User: The target is an EthD family reductase from Arthrobacter.
Target sequence: MYKLIFVTKRKAGLSQEEYFQHYAEVHFPLATAIPGLISYNQMPIVHGAWYGSDSFPDYDAVSEYTFESKEAADLAYASPEGIALNEDTGEFIDWDTVLTIPVEVNQSHTAAKHWVKNRVHQE
Starting minibinder: MSEVEQARAELKRLIERLRELVREFSRRDSHHRIIANHGLYLASIEQIVEGQSDDLAHLRAGVSFLRKYVRFAESQ

Backbone model:
């Protein structure tokens, strides 16, 4: 599994409200249309001093895209849908400051609720 | 030259232009954020050219996007 993590700030001249509205209403449908996408998350950054530093840049959100492989991601971003997605990024995201972090998934765990296991066995 | 060949040629020119701009930024400021951020956009567009796509609408979408990004980079 291969993930692209984007850390983004709003484009100069936008309020946070305008940024998150565009993110949810315009960018989200464009993102979910790209081929080979396994999962996609829009994650507004939660700011607070308990994280041990207020030096974390004044960023607004983290996006997480998951693909089967790097090759699948490259094909997705080369597609017409991927081009449209990247073009929309320029409408509301500060291109100068975007952080793009490619990662691999070594191990993954999703906790299942214990009552769900009992239901699965009955099916 | 066909419209497909014209679009493909324009896309190649824009790729080379962006690479030139990145080299200029590297000489002026090795930590410039354009250097850090451009690689995904170049890689995705290069896949279209390397794959020798004949889809005119796809090639034109790539040209349109890369023109906007090159103009952004030139303004930095």
């Amino acid at each position: 599994m291969y993930k692209l993590i984007f850390v983004t700030k709003r484009k100069a001249g936008l309020s946070q409200e305008e940024y998150f509205q565009h993110y949810a209403e315009v960018h989200f449908p464009l993102a979910t249309a790209i081929p080979g996408l396994i999962s996609y998350n829009q994650m507004p950054i939660v700011h607070g001093a308990w994280y041990g530093s207020d030096s974390f840049p004044d960023y607004d959100a983290v996006s997480e895209y998951t693909f089967e492989s790097k090759e699948a991601a490259d094909l997705a971003y080369a597609s017409p849908e991927g081009i449209a997605l990247n073009e929309d990024t320029g409408e509301f995201i500060d291109w100068d400051t975007v952080l793009t972090i490619p990662v691999e998934v070594n191990q993954s765990h999703t906790a299942a609720k214990h009552w769900v296991k009992n239901r699965v066995h009955q099916e | 030259m066909s419209e497909v060949e014209q679009a493909r040629a324009e896309l190649k020119r824009l790729i080379e232009r962006l690479r030139e701009l990145v080299r200029e930024f590297s000489r002026r400021d090795s930590h410039h954020r354009i250097i850090a951020n451009h690689g995904l956009y170049l890689a995705s567009i290069e896949q279209i050219v390397e794959g020798q796509s004949d889809d005119l609408a796809h090639l034109r979408a790539g040209v349109s996007f890369l023109r906007k990004y090159v103009r952004f980079a030139e303004s930095q």

Model: All structures and outcomes here reflect how a prediction model sees the interface, not laboratory measurements.

User: What does the first step, I34V/L40D/Q47T in the binder's second helix, do?

Model: The variant is predicted to bind worse than the starting design, which remains the incumbent. No reliable pose emerges. Originally, L40 rests against the target's F6 and Y77, Q47 touches its D74, and I34 has no steady partner. Burying a charged aspartate against aromatic rings is probably costly, but the replacements cannot be judged separately.

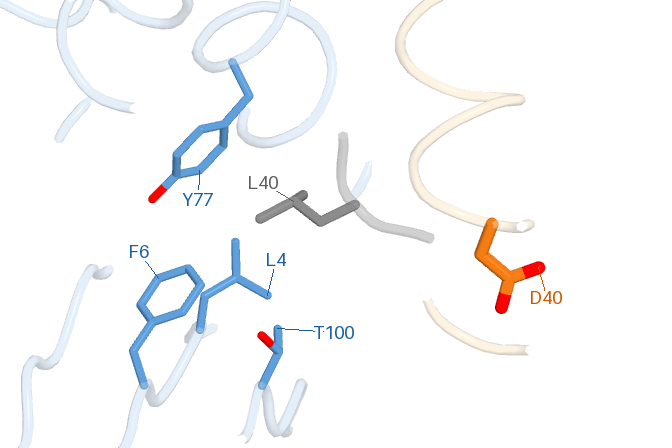
L40D is overlaid on the earlier pose near L4, F6, Y77 and T100, with the old side chain gray, the new one orange and target residues blue. The close-ups each come from a single predicted structure, whose polar contacts are dashed; some don't hold up in repeat predictions, and the text doesn't count them.

User: How does S44R, in the same helix, fare?

Model: It is predicted to bind worse, and is dropped. The small serine sits against the target's Y77, whereas the arginine variant cannot be placed with confidence. A long, charged side chain may not fit there.

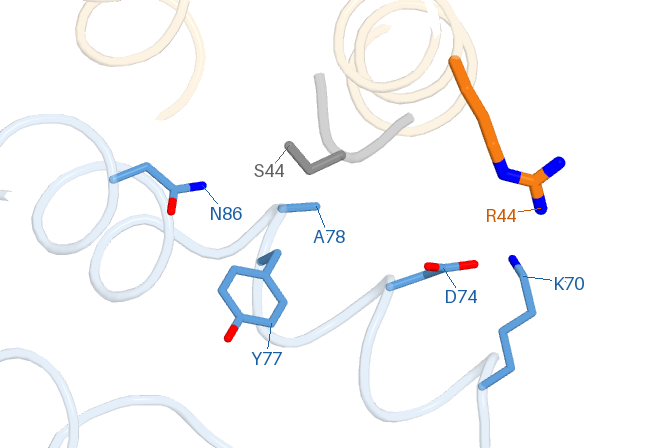
S44R is overlaid on the earlier pose beside the target's K70, D74, Y77, A78 and N86.

User: And S44A?

Model: Predicted binding is about the same, so the incumbent stays. Alanine keeps the contact with the target's Y77 and also touches its A78. The serine hydroxyl appears dispensable.

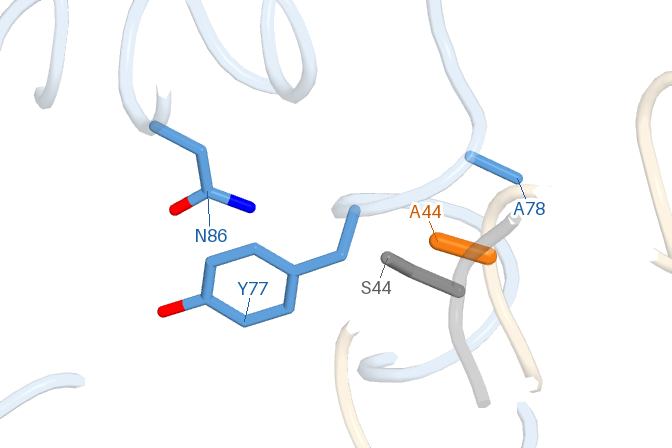
S44A is shown with the target's Y77, A78 and N86.

User: What about S44A/Q47R?

Model: This pair is predicted to bind better and becomes the incumbent. A44 lies against the target's Y77, as serine did. Where glutamine only touched the target's D74, R47 forms a salt bridge with it and reaches L75 and A78 on the same helix. The binder's K68 also gains a salt bridge to E91 and contact with W95. Since S44A alone made little difference, the likely contributor is arginine, whose length and positive charge suit this acidic patch.

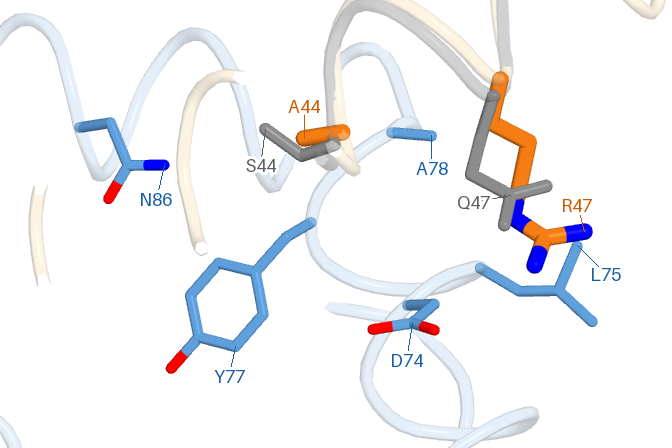
S44A/Q47R is shown with the target's D74, L75, Y77, A78 and N86.

User: What happens with F65T, in the binder's third helix?

Model: It is predicted to bind far worse and is discarded. F65 lies against the target's N86, E87 and W95, with a backbone hydrogen bond to E87. Threonine yields no dependable pose, plausibly because it is too short to cover that surface and less comfortable in a helix.

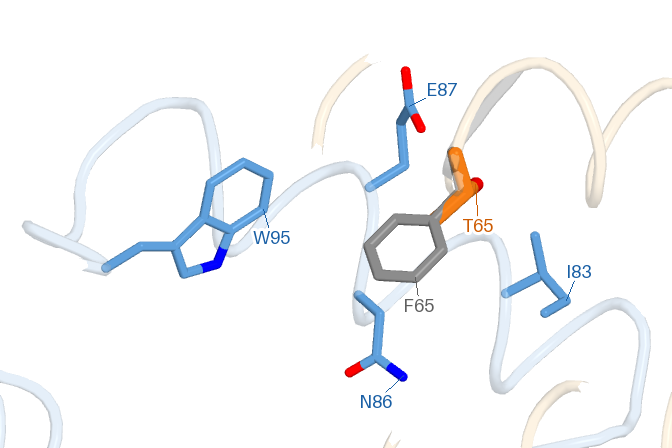
F65T is overlaid on the earlier pose near the target's I83, N86, E87 and W95.

User: What about I34N, early in the second helix?

Model: The new design is predicted to bind far better, making it the incumbent. Isoleucine merely touches the target's D96 in the preceding design, while asparagine hydrogen-bonds to that residue's backbone. An amide can satisfy an exposed backbone group as a hydrocarbon cannot, which may explain the gain. It comes even though the binder's K68 loses its contacts with E91 and W95.

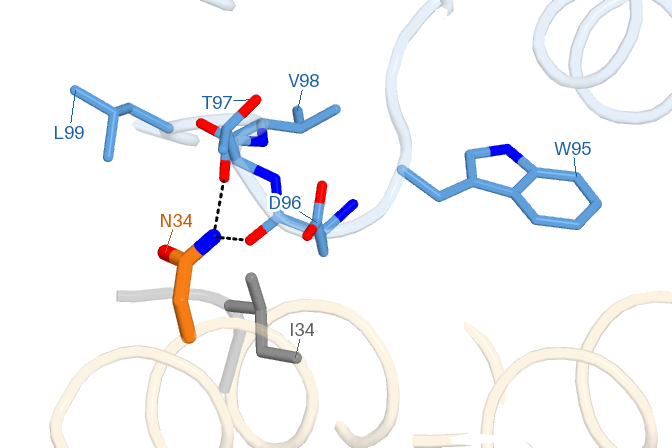
I34N is shown with the target's W95, D96, T97, V98 and L99.

User: How does Y41I/I48H, also in the second helix, compare?

Model: Far worse binding is predicted, with no trustworthy pose, so neither replacement is kept. In the incumbent, Y41 hydrogen-bonds to the target's N86, and I48 rests on its D74 and A78. Isoleucine cannot make that hydrogen bond, and histidine puts a polar ring in place of a nonpolar contact. Either or both could be responsible.

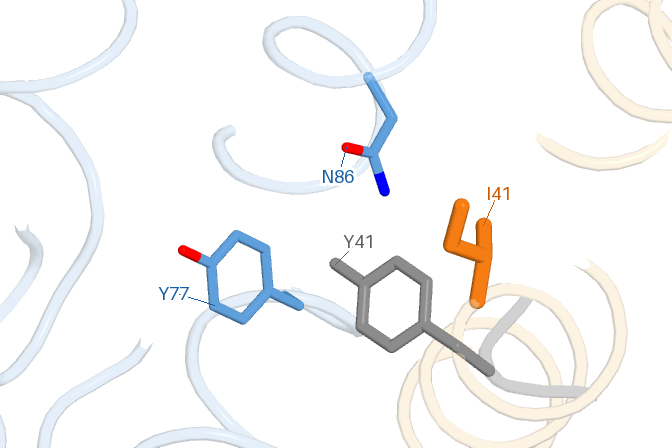
Y41I is overlaid on the earlier pose near the target's Y77 and N86.

User: And F65Y?

Model: This is predicted to bind far worse, and F65 stays. Phenylalanine's fit against the target's N86, E87 and W95 gives way to an uncertain pose, although tyrosine adds only a hydroxyl. That group may lack room or a hydrogen-bonding partner. Together with F65T, this suggests the site needs a large, wholly nonpolar side chain.

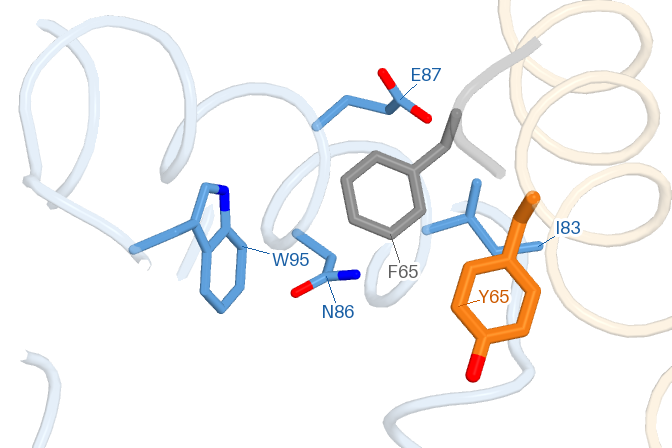
F65Y is shown with the target's I83, N86, E87 and W95.

User: What does A44N do?

Model: The variant is predicted to bind far worse and is set aside. A44 has no steady target contact in this incumbent, yet asparagine leaves the pose unresolved. As with arginine, the likely problem is space near the target's Y77, which accommodates serine or alanine.

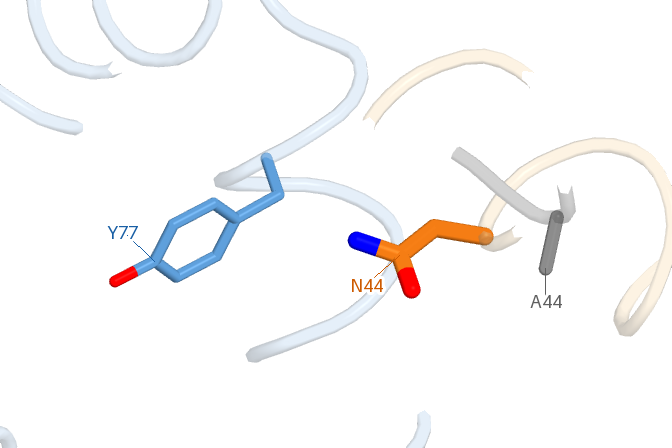
A44N is shown beside the target's Y77.

User: What about L66Y, in the third helix?

Model: With tyrosine, the design is predicted to bind better and takes over as incumbent. Neither side chain touches the target steadily. Elsewhere, the binder's R33 gains contact with the target's D96 and a hydrogen bond to its backbone, and N34 gains one to the backbone of W95. The effect may be indirect, since no contact at position 66 explains it.

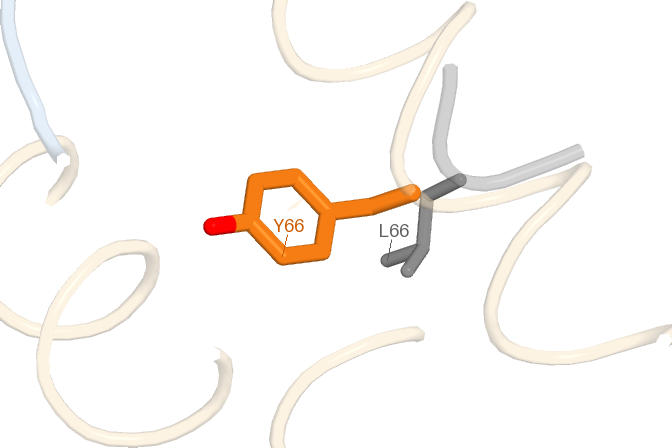
L66Y is shown with no target residue close enough to be drawn.

User: How does N37G, in the second helix, turn out?

Model: It is predicted to bind far worse, so N37 is retained. Asparagine hydrogen-bonds to T100 on a target strand, while glycine has no steady contact. The binder shifts, its R33 loses contact with the target's D96 and T97, and N34 loses its bond to the W95 backbone. N37 probably anchors this polar cluster, and glycine may also loosen the helix.

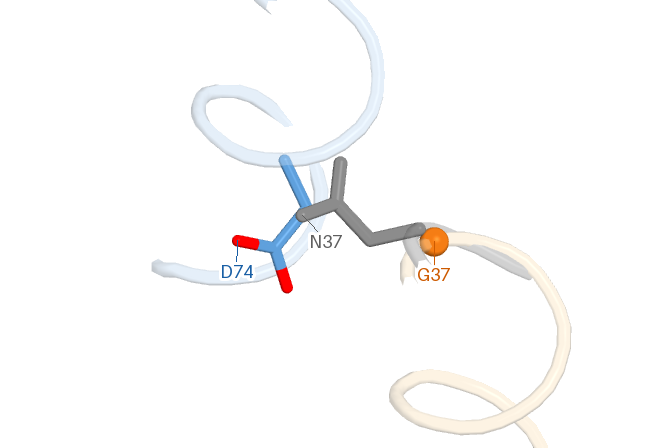
N37G is shown near the target's D74, with the old binder overlaid on the new pose.

User: And R47E?

Model: Reversing the charge is predicted to make binding far worse, and the incumbent stands. Here R47 forms salt bridges with the target's E71 and D74 and lies against D74 and L75. Glutamate makes no steady contact, probably because the acidic patch repels it. The pose moves, and the binder's R33 loses its interactions with the target's D96.

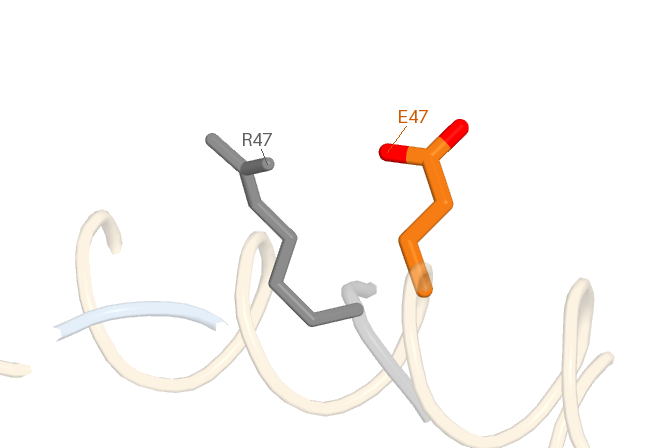
R47E is shown with the old binder overlaid on the new pose and no target residue close enough to be drawn.

User: What happens with A44M?

Model: Methionine is predicted to bind far worse than alanine and is not kept. Both touch the target's Y77, but the binder's L40 now loses Y77 and its R47 loses L75. The larger side chain seems to prop the surfaces apart. With arginine and asparagine also disfavored, size appears to matter more than polarity here.

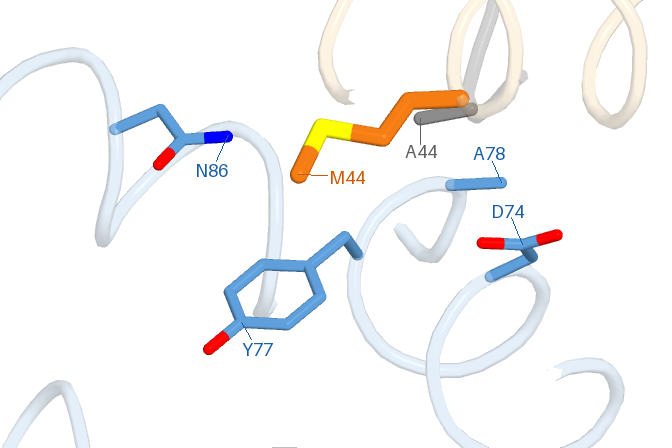
A44M is shown with the target's D74, Y77, A78 and N86.

User: What about L40F/Y41Q/I45L, all in the second helix?

Model: Together they are predicted to bind better, and all pass into the new incumbent. F40 keeps leucine's contacts with the target's L4, F6 and Y77 and adds T100. Q41 preserves tyrosine's hydrogen bond to the target's N86, though not its packing there. Position 45 has no steady contact before or after, and the binder's R47 loses its salt bridge to D74. Fuller coverage of the hydrophobic patch is a plausible explanation, but no replacement is isolated.

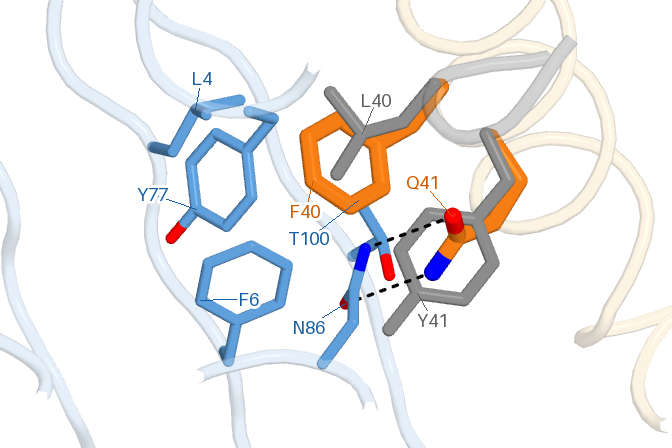
L40F/Y41Q is shown with the target's L4, F6, Y77, N86 and T100.

User: How does I15F, in the first helix, fare?

Model: Binding is predicted to be essentially unchanged, so I15 stays. Neither residue has a steady partner on the target. The binder's R33 loses contact with the target's T97 and L99, apparently at little cost.

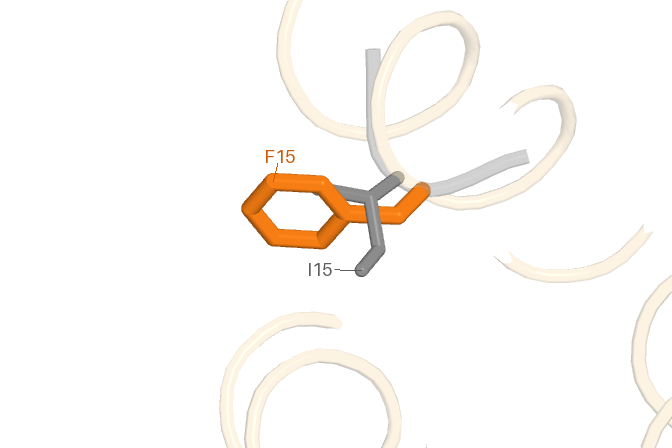
I15F is shown with no target residue close enough to be drawn.

User: And F40A?

Model: That variant is predicted to bind far worse and is dropped. F40 spans the target's L4, F6, Y77 and T100, whereas alanine gives no credible pose. A methyl group probably leaves this patch unfilled. That fits leucine and phenylalanine both serving here, and the poorer result for the variant containing aspartate.

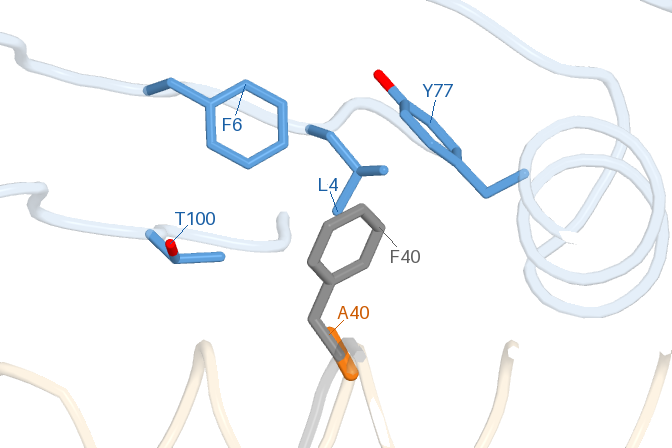
F40A is overlaid on the earlier pose near the target's L4, F6, Y77 and T100.

User: What does R33K/A61M/Y69K do?

Model: The combination is predicted to bind far worse, leaving the incumbent in place. No convincing pose remains. The binder's R33, in a loop, makes a salt bridge and a backbone hydrogen bond with the target's D96, and touches T97 and L99. In the third helix, A61 meets the target's I83 and Y69 meets its W95. Lysine at 33 offers fewer hydrogen-bond donors, methionine may crowd I83, and lysine at 69 removes an aromatic contact. Their shares of the loss are unknown.

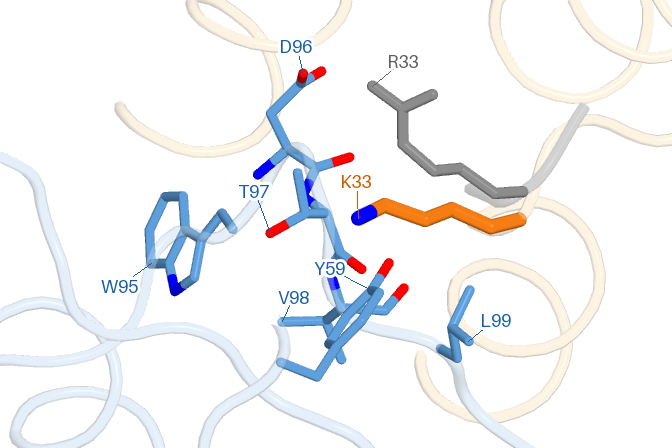
R33K is overlaid on the earlier pose near the target's Y59, W95, D96, T97, V98 and L99.

User: Which design is best overall, and what does this target want?

Model: The best carries I34N/L40F/Y41Q/S44A/I45L/Q47R/L66Y. It is predicted to bind far better than the start, with a confidently modelled interface.
Final sequence: MSEVEQARAELKRLIERLRELVREFSRRDSHHRNIANHGFQLAALERIVEGQSDDLAHLRAGVSFYRKYVRFAESQ

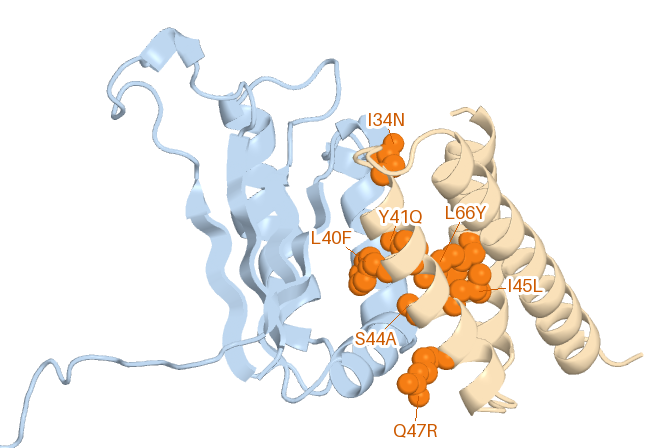
The final complex is shown with the target pale blue, the binder pale orange and side chains that differ from the start as orange spheres.

The predictions favor large hydrophobic side chains at binder position 40, over the target's L4, F6 and Y77, and at 65, where phenylalanine meets N86, E87 and W95. Position 44 needs to stay small, as alanine or serine, beside the target's Y77.

Around these, they favor polar partners: asparagine at 34 for the target's D96 backbone, asparagine at 37 for T100, and arginine at 47 near the acidic E71 and D74. Tyrosine at 66 helps without steady target contact. With less direct evidence, they support keeping R33 near the target's D96, a hydrogen-bonding residue at 41 for N86, I48 and A61 against I83, and Y69 against W95.

They argue against shrinking 40, enlarging 44, glycine at 37, a negative charge at 47, and either threonine or tyrosine at 65.